Q: The target is a DUF448 domain-containing protein from Oceanidesulfovibrio, or possibly one domain of it.

Its sequence: MHDDARAETKRRVPERTCTVCRAKRPKSELLRFVAGEDGLVPDPKQILPGRGCYVCLHGECKSQLRQGHCRPRKRRG

The starting antibody Fv: VH: QVQLQQSGGGSVKPGGSLKLSCSASGFTFSSIYMSWVRQTPEKRLEWVASMYSERNLEYPDTVKGRFTISRDTVKNIVYLQMSSLRSEDTAMYYCVRMILERSYWGQGTTVTVSS VL: DVLLTQTPLSLPVSLGEQASISCRSSQSDEDGKYFFTLEWYLQKPGQSPKLLIYKVSDRESGVPDRFSGSGSGTDFTLKISRVEAEDLGIYYCFQWSQFPFTFGGGTKLEIK

Here is the predicted structure of the unmutated complex.
């Protein structure tokens, strides 16, 4: 009898990459913004639709955030 | 030019309702917060509603269940429907477009709730 | 909720004098939330509030460099190096890093 169910599902804390320093961190350690054509909009609950970007709560990353950090990356055509 | 032109204020008795309007020009409602902020007679500023999309609405507990923010993306108008009004809702109401590096405020609309 | 406490409530100054206004938050800014959405507004008599400072210390376009913002943790400051008549009015700090969004109680800058 194979026992796959014994692994009590431990919830994985979702992780995201800081757009400034590129570190992966739990979402609770990050600020989320939604980037539009006109500027950044804070997303305190991390629930707004659209492409978002994340920046570390601690350290210097948030002071280095510029609008360009949250633009969609170009894809190779 | 970004402009926010407000209308719809007035006087009502407690328990009454009003709907405020905010006509926007110079931008569309994509990827922005439209908000309502009120200024009491004591000059306190209080945030009372924000809307990013029809599914992303936020209110403080003081008005939740009584106030509803909505919009018409064709006419480019934001609304604040206020019901079950109380005397403490008496204020100048501002429509605000919020972006991290900028904010734009309407001219304000007075709401008076008194017997 | 984040409570923002401004002091003083009233600040009489002479023209040309330096002014300093304090905003203290009920929550620590060591989490960094207020660097992006801690703002200062000026409301001149008969006008709507206007943004002066965003991200704690960045001046909005057209704001004179005599205005400077600073702070970290729970303590934030707006300084006006030489007060001019056009600077008179009520100053508010504001945060929109978390709901509910909150304003400070205001500081009235007025002539002695």
């Amino acid at each position: 009898m194979h026992d796959d169910a014994r692994a009590e599902t431990k919830r994985r804390v979702p992780e995201r990459t800081c757009t400034v320093c590129r570190a992966k961190r739990p979402k609770s350690e990050l600020l989320r913004f939604v980037a539009g054509e006109d500027g950044l909009v804070p997303d305190p609950k991390q629930i707004l639709p659209g492409r978002g970007c994340y920046v570390c709560l601690h350290g210097e990353c948030k002071s280095q955030l510029r609008q360009g950090h949250c633009r969609p990356r170009k894809r190779r055509g | 030019q970004v402009q926010l032109q407000q209308s719809g204020g007035g006087s009502v008795k407690p328990g009454g309702s009003l709907k405020l309007s905010c006509s926007a020009s110079g931008f569309t409602f994509s990827s922005i917060y439209m908000s309502w902020v009120r200024q009491t007679p004591e000059k306190r500023l209080e945030w009372v509603a924000s809307m990013y999309s029809e599914r992303n609405l936020e209110y403080p507990d003081t008005v939740k269940g009584r106030f509803t923010i909505s919009r018409d993306t064709v006419k480019n108008i934001v609304y604040l429907q206020m019901s079950s009004l109380r005397s403490e809702d008496t204020a100048m109401y501002y429509c605000v477009r919020m972006i991290l590096e900028r904010s734009y405020w309407g001219q304000g609309t007075t709401v008076t709730v008194s017997s | 909720d984040v409570l923002l406490t401004q002091t003083p409530l009233s600040l009489p100054v002479s023209l040309g004098e330096q002014a300093s206004i304090s905003c203290r938050s009920s929550q620590s800014d060591e989490d960094g939330k207020y660097f992006f959405t801690l703002e200062w507004y000026l409301q001149k008599p008969g006008q709507s509030p206007k943004l002066l400072i965003y991200k704690v210390s960045d001046r909005e376009s057209g704001v004179p460099d005599r205005f400077s913002g600073s702070g970290s943790g729970t303590d934030f400051t707006l300084k006006i190096s030489r007060v001019e008549a056009e600077d008179l009015g009520i100053y508010y700090c504001f945060q929109w890093s978390q709901f509910p969004f909150t304003f400070g109680g205001g500081t009235k800058l007025e002539i002695k």

Where is the site?

A: It spans the target's strands and loops from Leu31 to His58, plus a partly helical stretch from Lys62 to Gln67. All structures and binding outcomes here are computed estimates, not measurements. Numbering is sequential along each chain; antibody residues are marked VH or VL, and the rest are the target's.

Q: With the starting design as the reference, what does VH Y33E/VL F101Y do?

A: VH Tyr33 rests against Val41 and Leu48, while VL Phe101 grazes Pro44. The pair is predicted to impair binding severely. No reliable pose emerges; a charge may suit that nonpolar patch poorly.

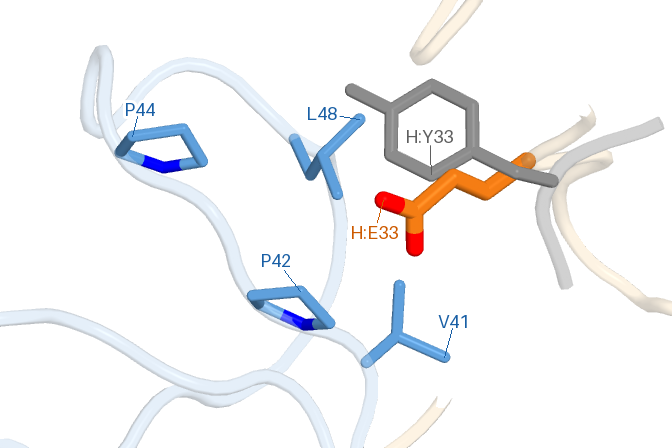
VH Y33E near Val41 and Leu48, with the old side chain gray, the new one orange and target residues blue. Dashes in these pictures mark polar contacts in a single prediction; the text follows the consensus of the predictions, so the two can differ.

Q: What about VH E101L/VL D31I?

A: VH Glu101 brushes Gln67, and VL Asp31 brushes Leu57 and His58. Predicted binding is essentially unchanged. VL Ile31 meets Leu57, but VH Leu101 finds no lasting partner.

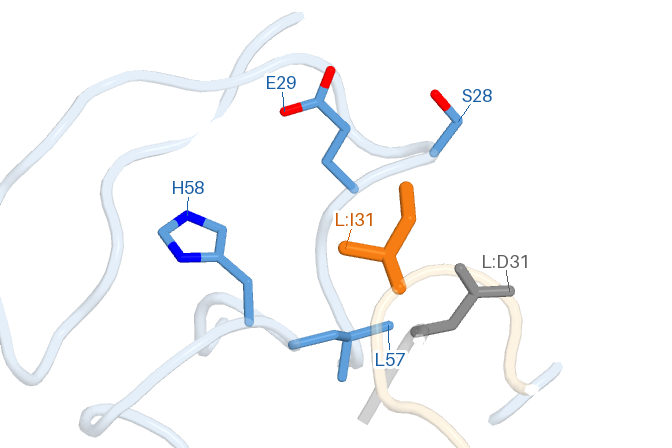
VL D31I near Leu57 and His58.

Q: And VH Y33L with VL G32R/F35K?

A: Besides VH Tyr33, these replace VL Gly32, near Leu57 and Lys62, and VL Phe35, which leans on Lys62. The design is predicted to bind far worse. Its pose is uncertain, though the added positive charges might repel Lys62.

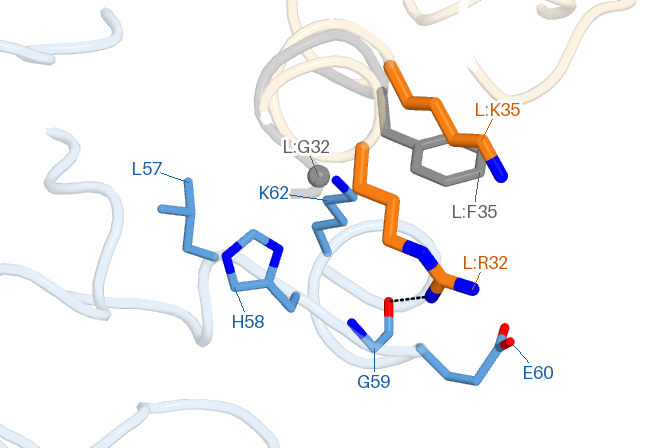
VL G32R/F35K near Leu57 and Lys62.

Q: How does VH L100K/VL W96F fare?

A: VH Leu100 lies against Leu40, their backbones hydrogen-bonded, and VL Trp96 covers Pro42. Binding is much less likely, by the model. No dependable pose results; burying lysine or shrinking the ring could each be costly.

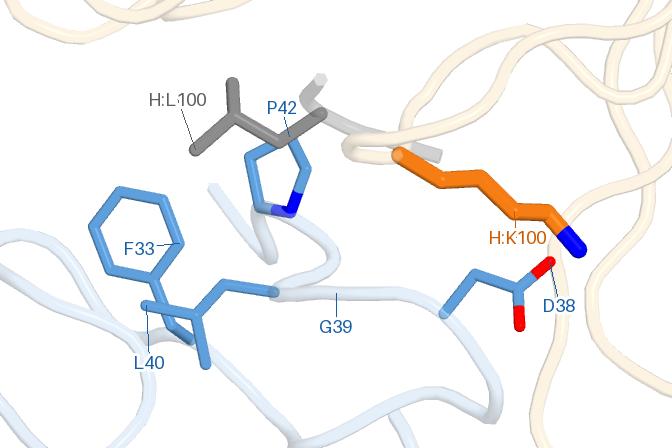
VH L100K near Phe33, Leu40 and Pro42.

Q: What follows from VH Y52L/E101S?

A: VH Tyr52 spans Val34, Val41, Leu48 and Pro49; VH Glu101 hardly engages. These substitutions are predicted to impair binding. The pose is unresolved, but leucine may cover that broad patch less well than a ring.

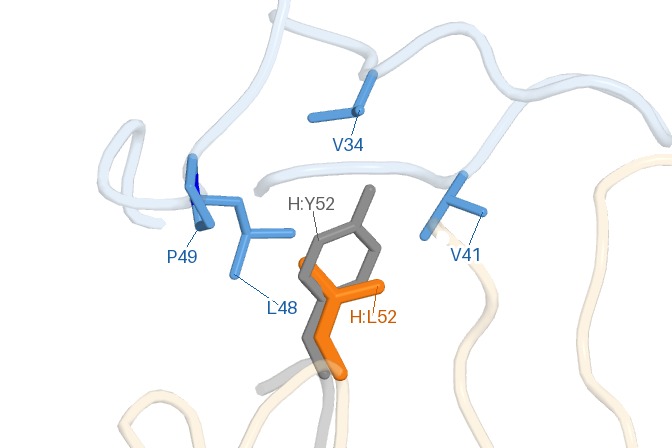
VH Y52L near Val34, Val41, Leu48 and Pro49.

Q: And VL T37L/F99R?

A: VL Thr37 touches Pro42, and VL Phe99 touches Pro44 and Lys45. The model sees little difference in binding. VL Leu37 keeps Pro42 while VL Arg99 only skims its neighbors, and gains elsewhere may offset losses.

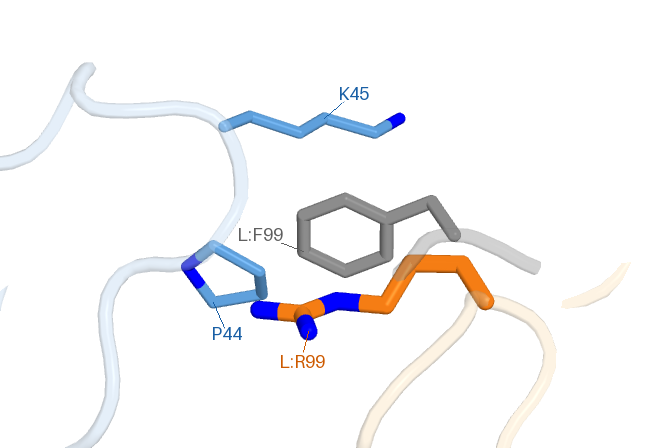
VL F99R near Pro44 and Lys45.

Q: What of VH Y33G/VL F36I?

A: VH Tyr33 covers Val41 and Leu48, and VL Phe36 nestles among Leu31, Phe33, Lys62 and Leu65. Predicted binding is sharply impaired. There is no trustworthy pose, perhaps because two nonpolar patches lose their rings together.

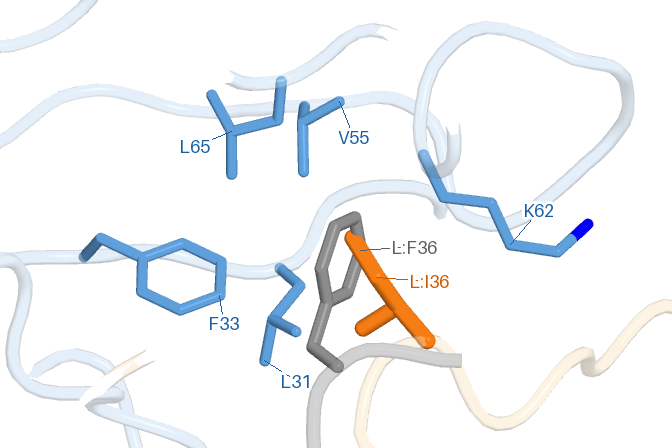
VL F36I near Leu31, Phe33, Lys62 and Leu65.

Q: How about VH S31L/I99F?

A: VH Ser31 grazes Gly36 and Val41; VH Ile99, in CDR-H3, contacts Asp38 and Gly39. This pair is predicted to improve binding and becomes the reference. VH Leu31 reaches Val34, and VH Phe99 adds Gly36 and Val41, plausibly because glycines let a flat ring lie close. VH Glu101 also now hydrogen-bonds to Leu40's backbone.

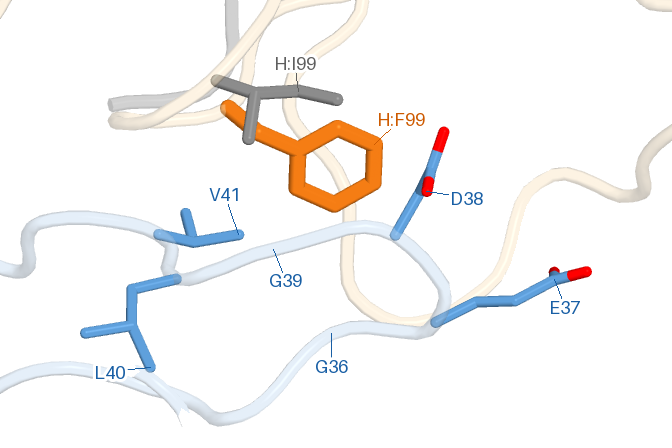
VH I99F near Gly36, Asp38, Gly39 and Val41.

Q: What happens with VH N56H/L100I and VL S97I?

A: VH Asn56 touches Leu48, VH Leu100 holds Leu40, and VL Ser97 barely reaches Pro44. The design is predicted to bind better, so all three carry forward. VH His56 lies along Ile47 to Pro49, hydrogen-bonding to Ile47's backbone. VH Ile100 keeps its backbone bond and adds Phe33 and Pro42, while VL Ile97 meets Leu31 and Pro42. Fuller nonpolar coverage probably helps, though the credit cannot be divided.

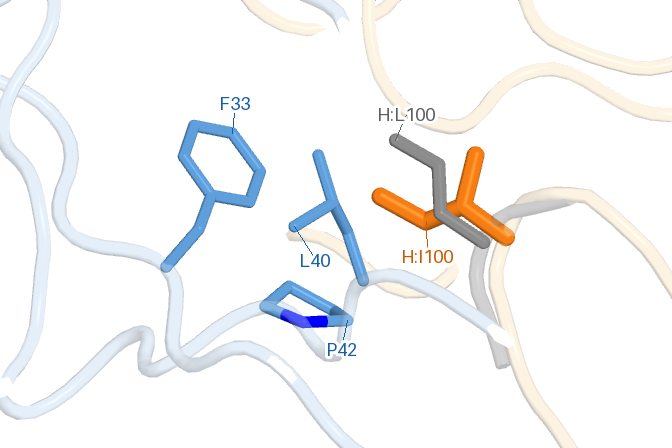
VH L100I near Phe33, Leu40 and Pro42.

Q: And VH F99E/VL E30A?

A: VH Phe99 lies over the Gly36 turn, and VL Glu30 now just brushes His58. The model makes binding less likely. VH Glu99 hydrogen-bonds to the turn's backbone, but loses Val41 and sits near Asp38, where repulsion may outweigh those bonds.

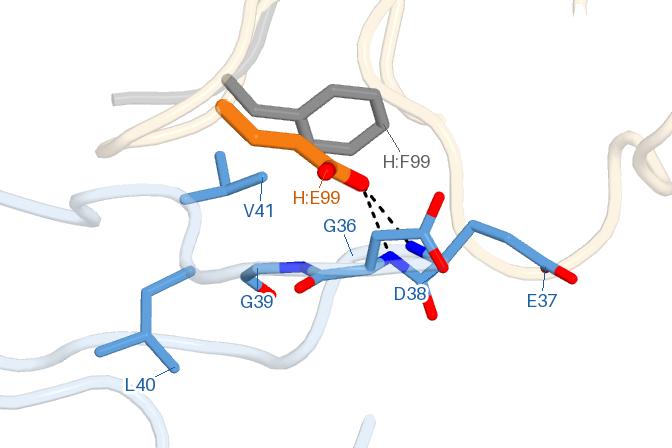
VH F99E near Glu37, Asp38, Gly39 and Val41.

Q: What does VH F99H/VL F99L do?

A: It replaces that same VH ring and VL Phe99, which rests on Lys45. Together they are predicted to impair binding greatly. VH His99 retains only Gly39, VL Leu99 loses contact, and VH Arg102 and Tyr104 release Asp38. A smaller, more polar ring may support the turn poorly.

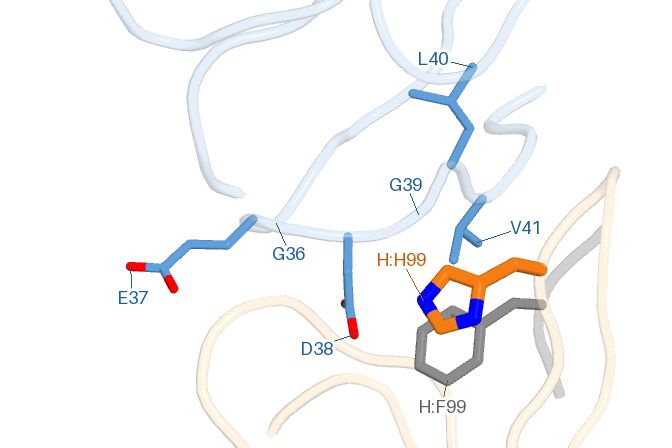
VH F99H near Gly36, Asp38, Gly39 and Val41.

Q: What about VH L31N/VL Y34L?

A: Neither VH Leu31 nor VL Tyr34 has a consistent partner in the reference. Predicted binding improves, making this the new reference. VH Asn31 contacts Val34 and hydrogen-bonds to Ala35's backbone, and VH Thr28 bonds to Glu37. VL Leu34 stays unengaged, so the amide is the likelier contributor.

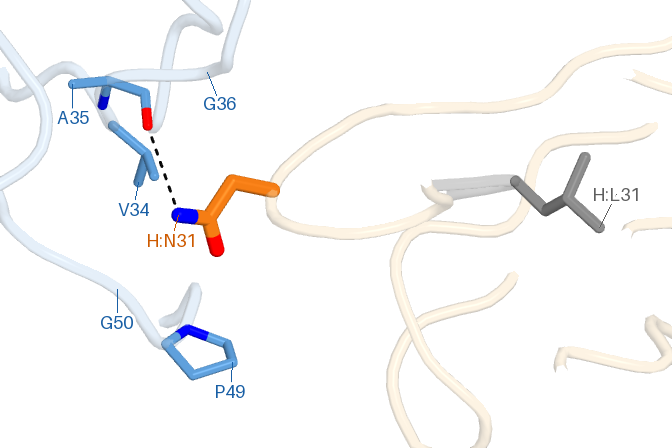
VH L31N near Val34 and Ala35, with the old binder laid onto the new pose.

Q: And VH T28F/Y52F?

A: VH Thr28 hydrogen-bonds to Glu37, and VH Tyr52 to Pro49's backbone. Binding is about equally likely, by the model. Both bonds disappear, but VH Phe52 keeps its nonpolar contacts and adds Val34, suggesting the ring matters more than the hydroxyl.

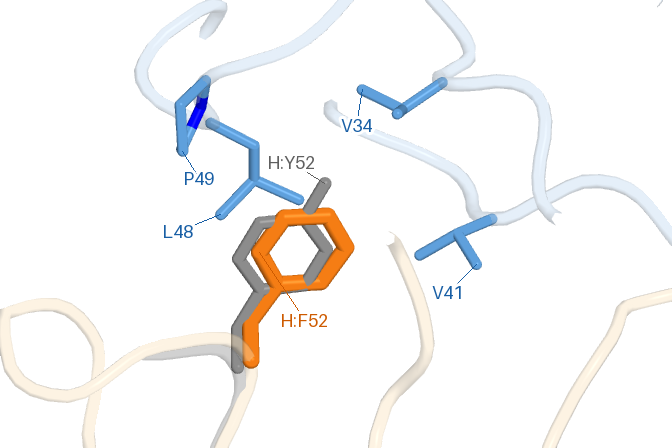
VH Y52F near Val34, Val41, Leu48 and Pro49.

Q: How does VH Y33L with VL F35S/E60A fare?

A: VH Tyr33 still covers Val41 and Leu48, VL Phe35 meets Lys62, and VL Glu60 has no steady partner. Predicted binding stays level. VH Leu33 only grazes Val41, while VL Ser35 hydrogen-bonds to Lys62. Round 3's loss may therefore reflect its other substitutions or the earlier reference.

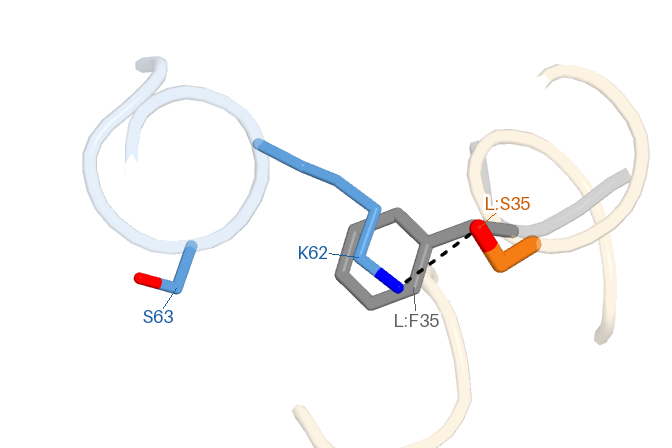
VL F35S near Lys62 and Ser63.

Q: What of VH Y52F/I100W and VL F36Y?

A: VH Tyr52 bonds to Pro49, VH Ile100 fits against Phe33, Leu40 and Pro42, and VL Phe36 occupies the neighboring patch. The combination is predicted to bind worse. VH Trp100 trades Pro42 for Leu65, which VL Tyr36 loses while bonding to Cys56's backbone. VH Y52F appeared tolerable earlier, so crowding by the other two is plausible.

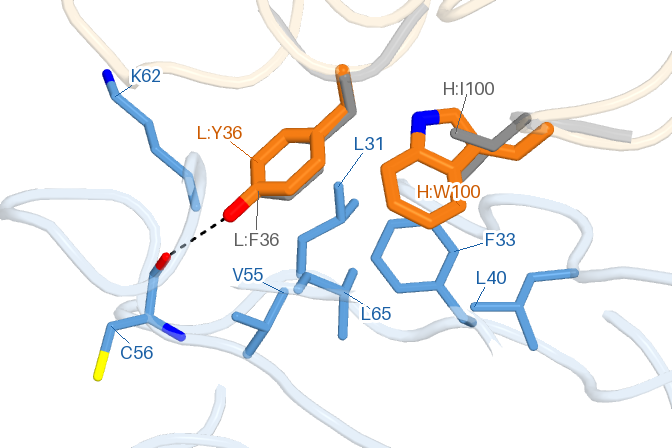
VL F36Y and VH I100W near Phe33, Leu40, Cys56 and Leu65.

Q: And VH E101Q with VL D31E/I97E?

A: VH Glu101 contacts Gly39 and bonds to Leu40's backbone, VL Asp31 skims Leu57 and His58, and VL Ile97 touches Leu31, Pro42 and Pro44. The set is predicted to impair binding. VH Gln101 loses the bond and VL Glu97 merely brushes Pro44; either loss could matter.

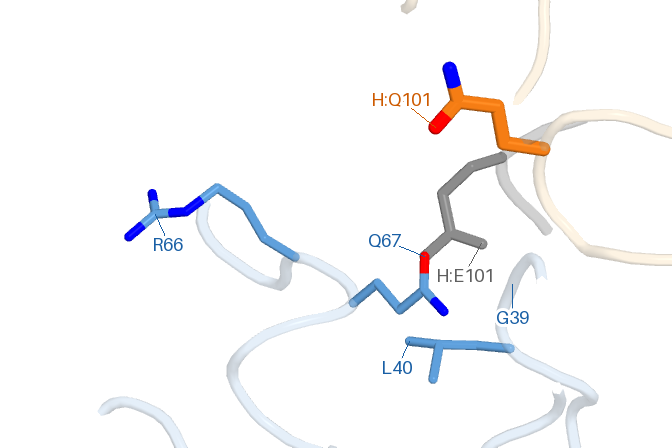
VH E101Q near Gly39 and Leu40.

Q: What about VH I100F/R102K?

A: VH Ile100 sits against Phe33, Leu40 and Pro42, and VH Arg102 hydrogen-bonds to Gln67 and Asp38's backbone. Binding becomes less likely, by the model. VH Phe100, like tryptophan, swaps Pro42 for Leu65. VH Lys102 disengages, perhaps lacking arginine's reach and multiple donors.

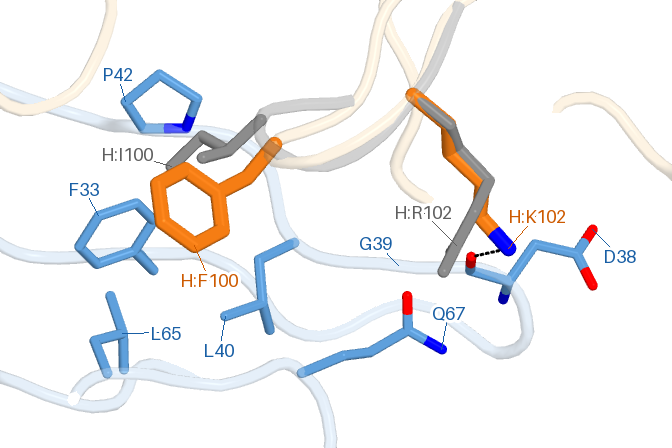
VH I100F/R102K near Asp38, Leu40, Pro42, Leu65 and Gln67.

Q: And VH Y33F/VL D31N?

A: VH Tyr33 rests on Val41 and Leu48, and VL Asp31 lies near Leu57 and His58. Predicted binding hardly shifts. Both replacements keep those contacts, so the hydroxyl and the charge seem dispensable.

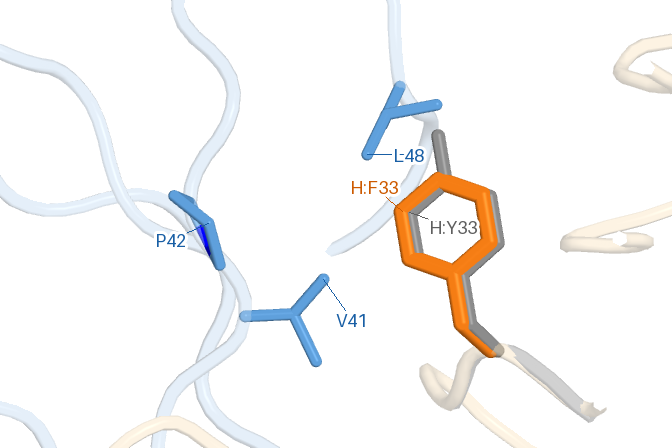
VH Y33F near Val41, Pro42 and Leu48.

Q: Which design is best overall?

A: The round 12 reference, predicted to bind far better than the start, with a confidently modelled interface. It carries VH S31N/N56H/I99F/L100I and VL Y34L/S97I.

Its sequence: VH: QVQLQQSGGGSVKPGGSLKLSCSASGFTFSNIYMSWVRQTPEKRLEWVASMYSERHLEYPDTVKGRFTISRDTVKNIVYLQMSSLRSEDTAMYYCVRMFIERSYWGQGTTVTVSS VL: DVLLTQTPLSLPVSLGEQASISCRSSQSDEDGKLFFTLEWYLQKPGQSPKLLIYKVSDRESGVPDRFSGSGSGTDFTLKISRVEAEDLGIYYCFQWIQFPFTFGGGTKLEIK

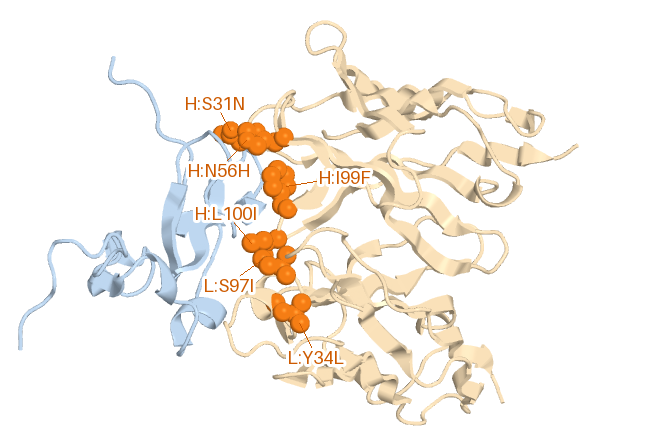
The final complex, with the target pale blue, the binder pale orange and side chains differing from the start as orange spheres.

Q: What does this target want from a binder?

A: The predictions favor close nonpolar coverage edged with hydrogen bonds, although every round combines substitutions, so individual preferences are inferred. CDR-H3 is central: VH Phe99 over the Gly36 turn, VH Ile100 backbone-paired with Leu40, VH Glu101 bonded to Leu40, and VH Arg97 and Arg102 holding Asp38.

Around it, they favor rings at VH 52 and VL 36, VL Trp96 and Ile97 against Pro42, and VH Asn31 and His56 bonding to target backbone. VH 33 accepts tyrosine, phenylalanine and, in one setting, leucine.

They disfavor charges on the nonpolar patches, glutamate or histidine at VH 99, bulky rings at VH 100, and lysine at VH 102.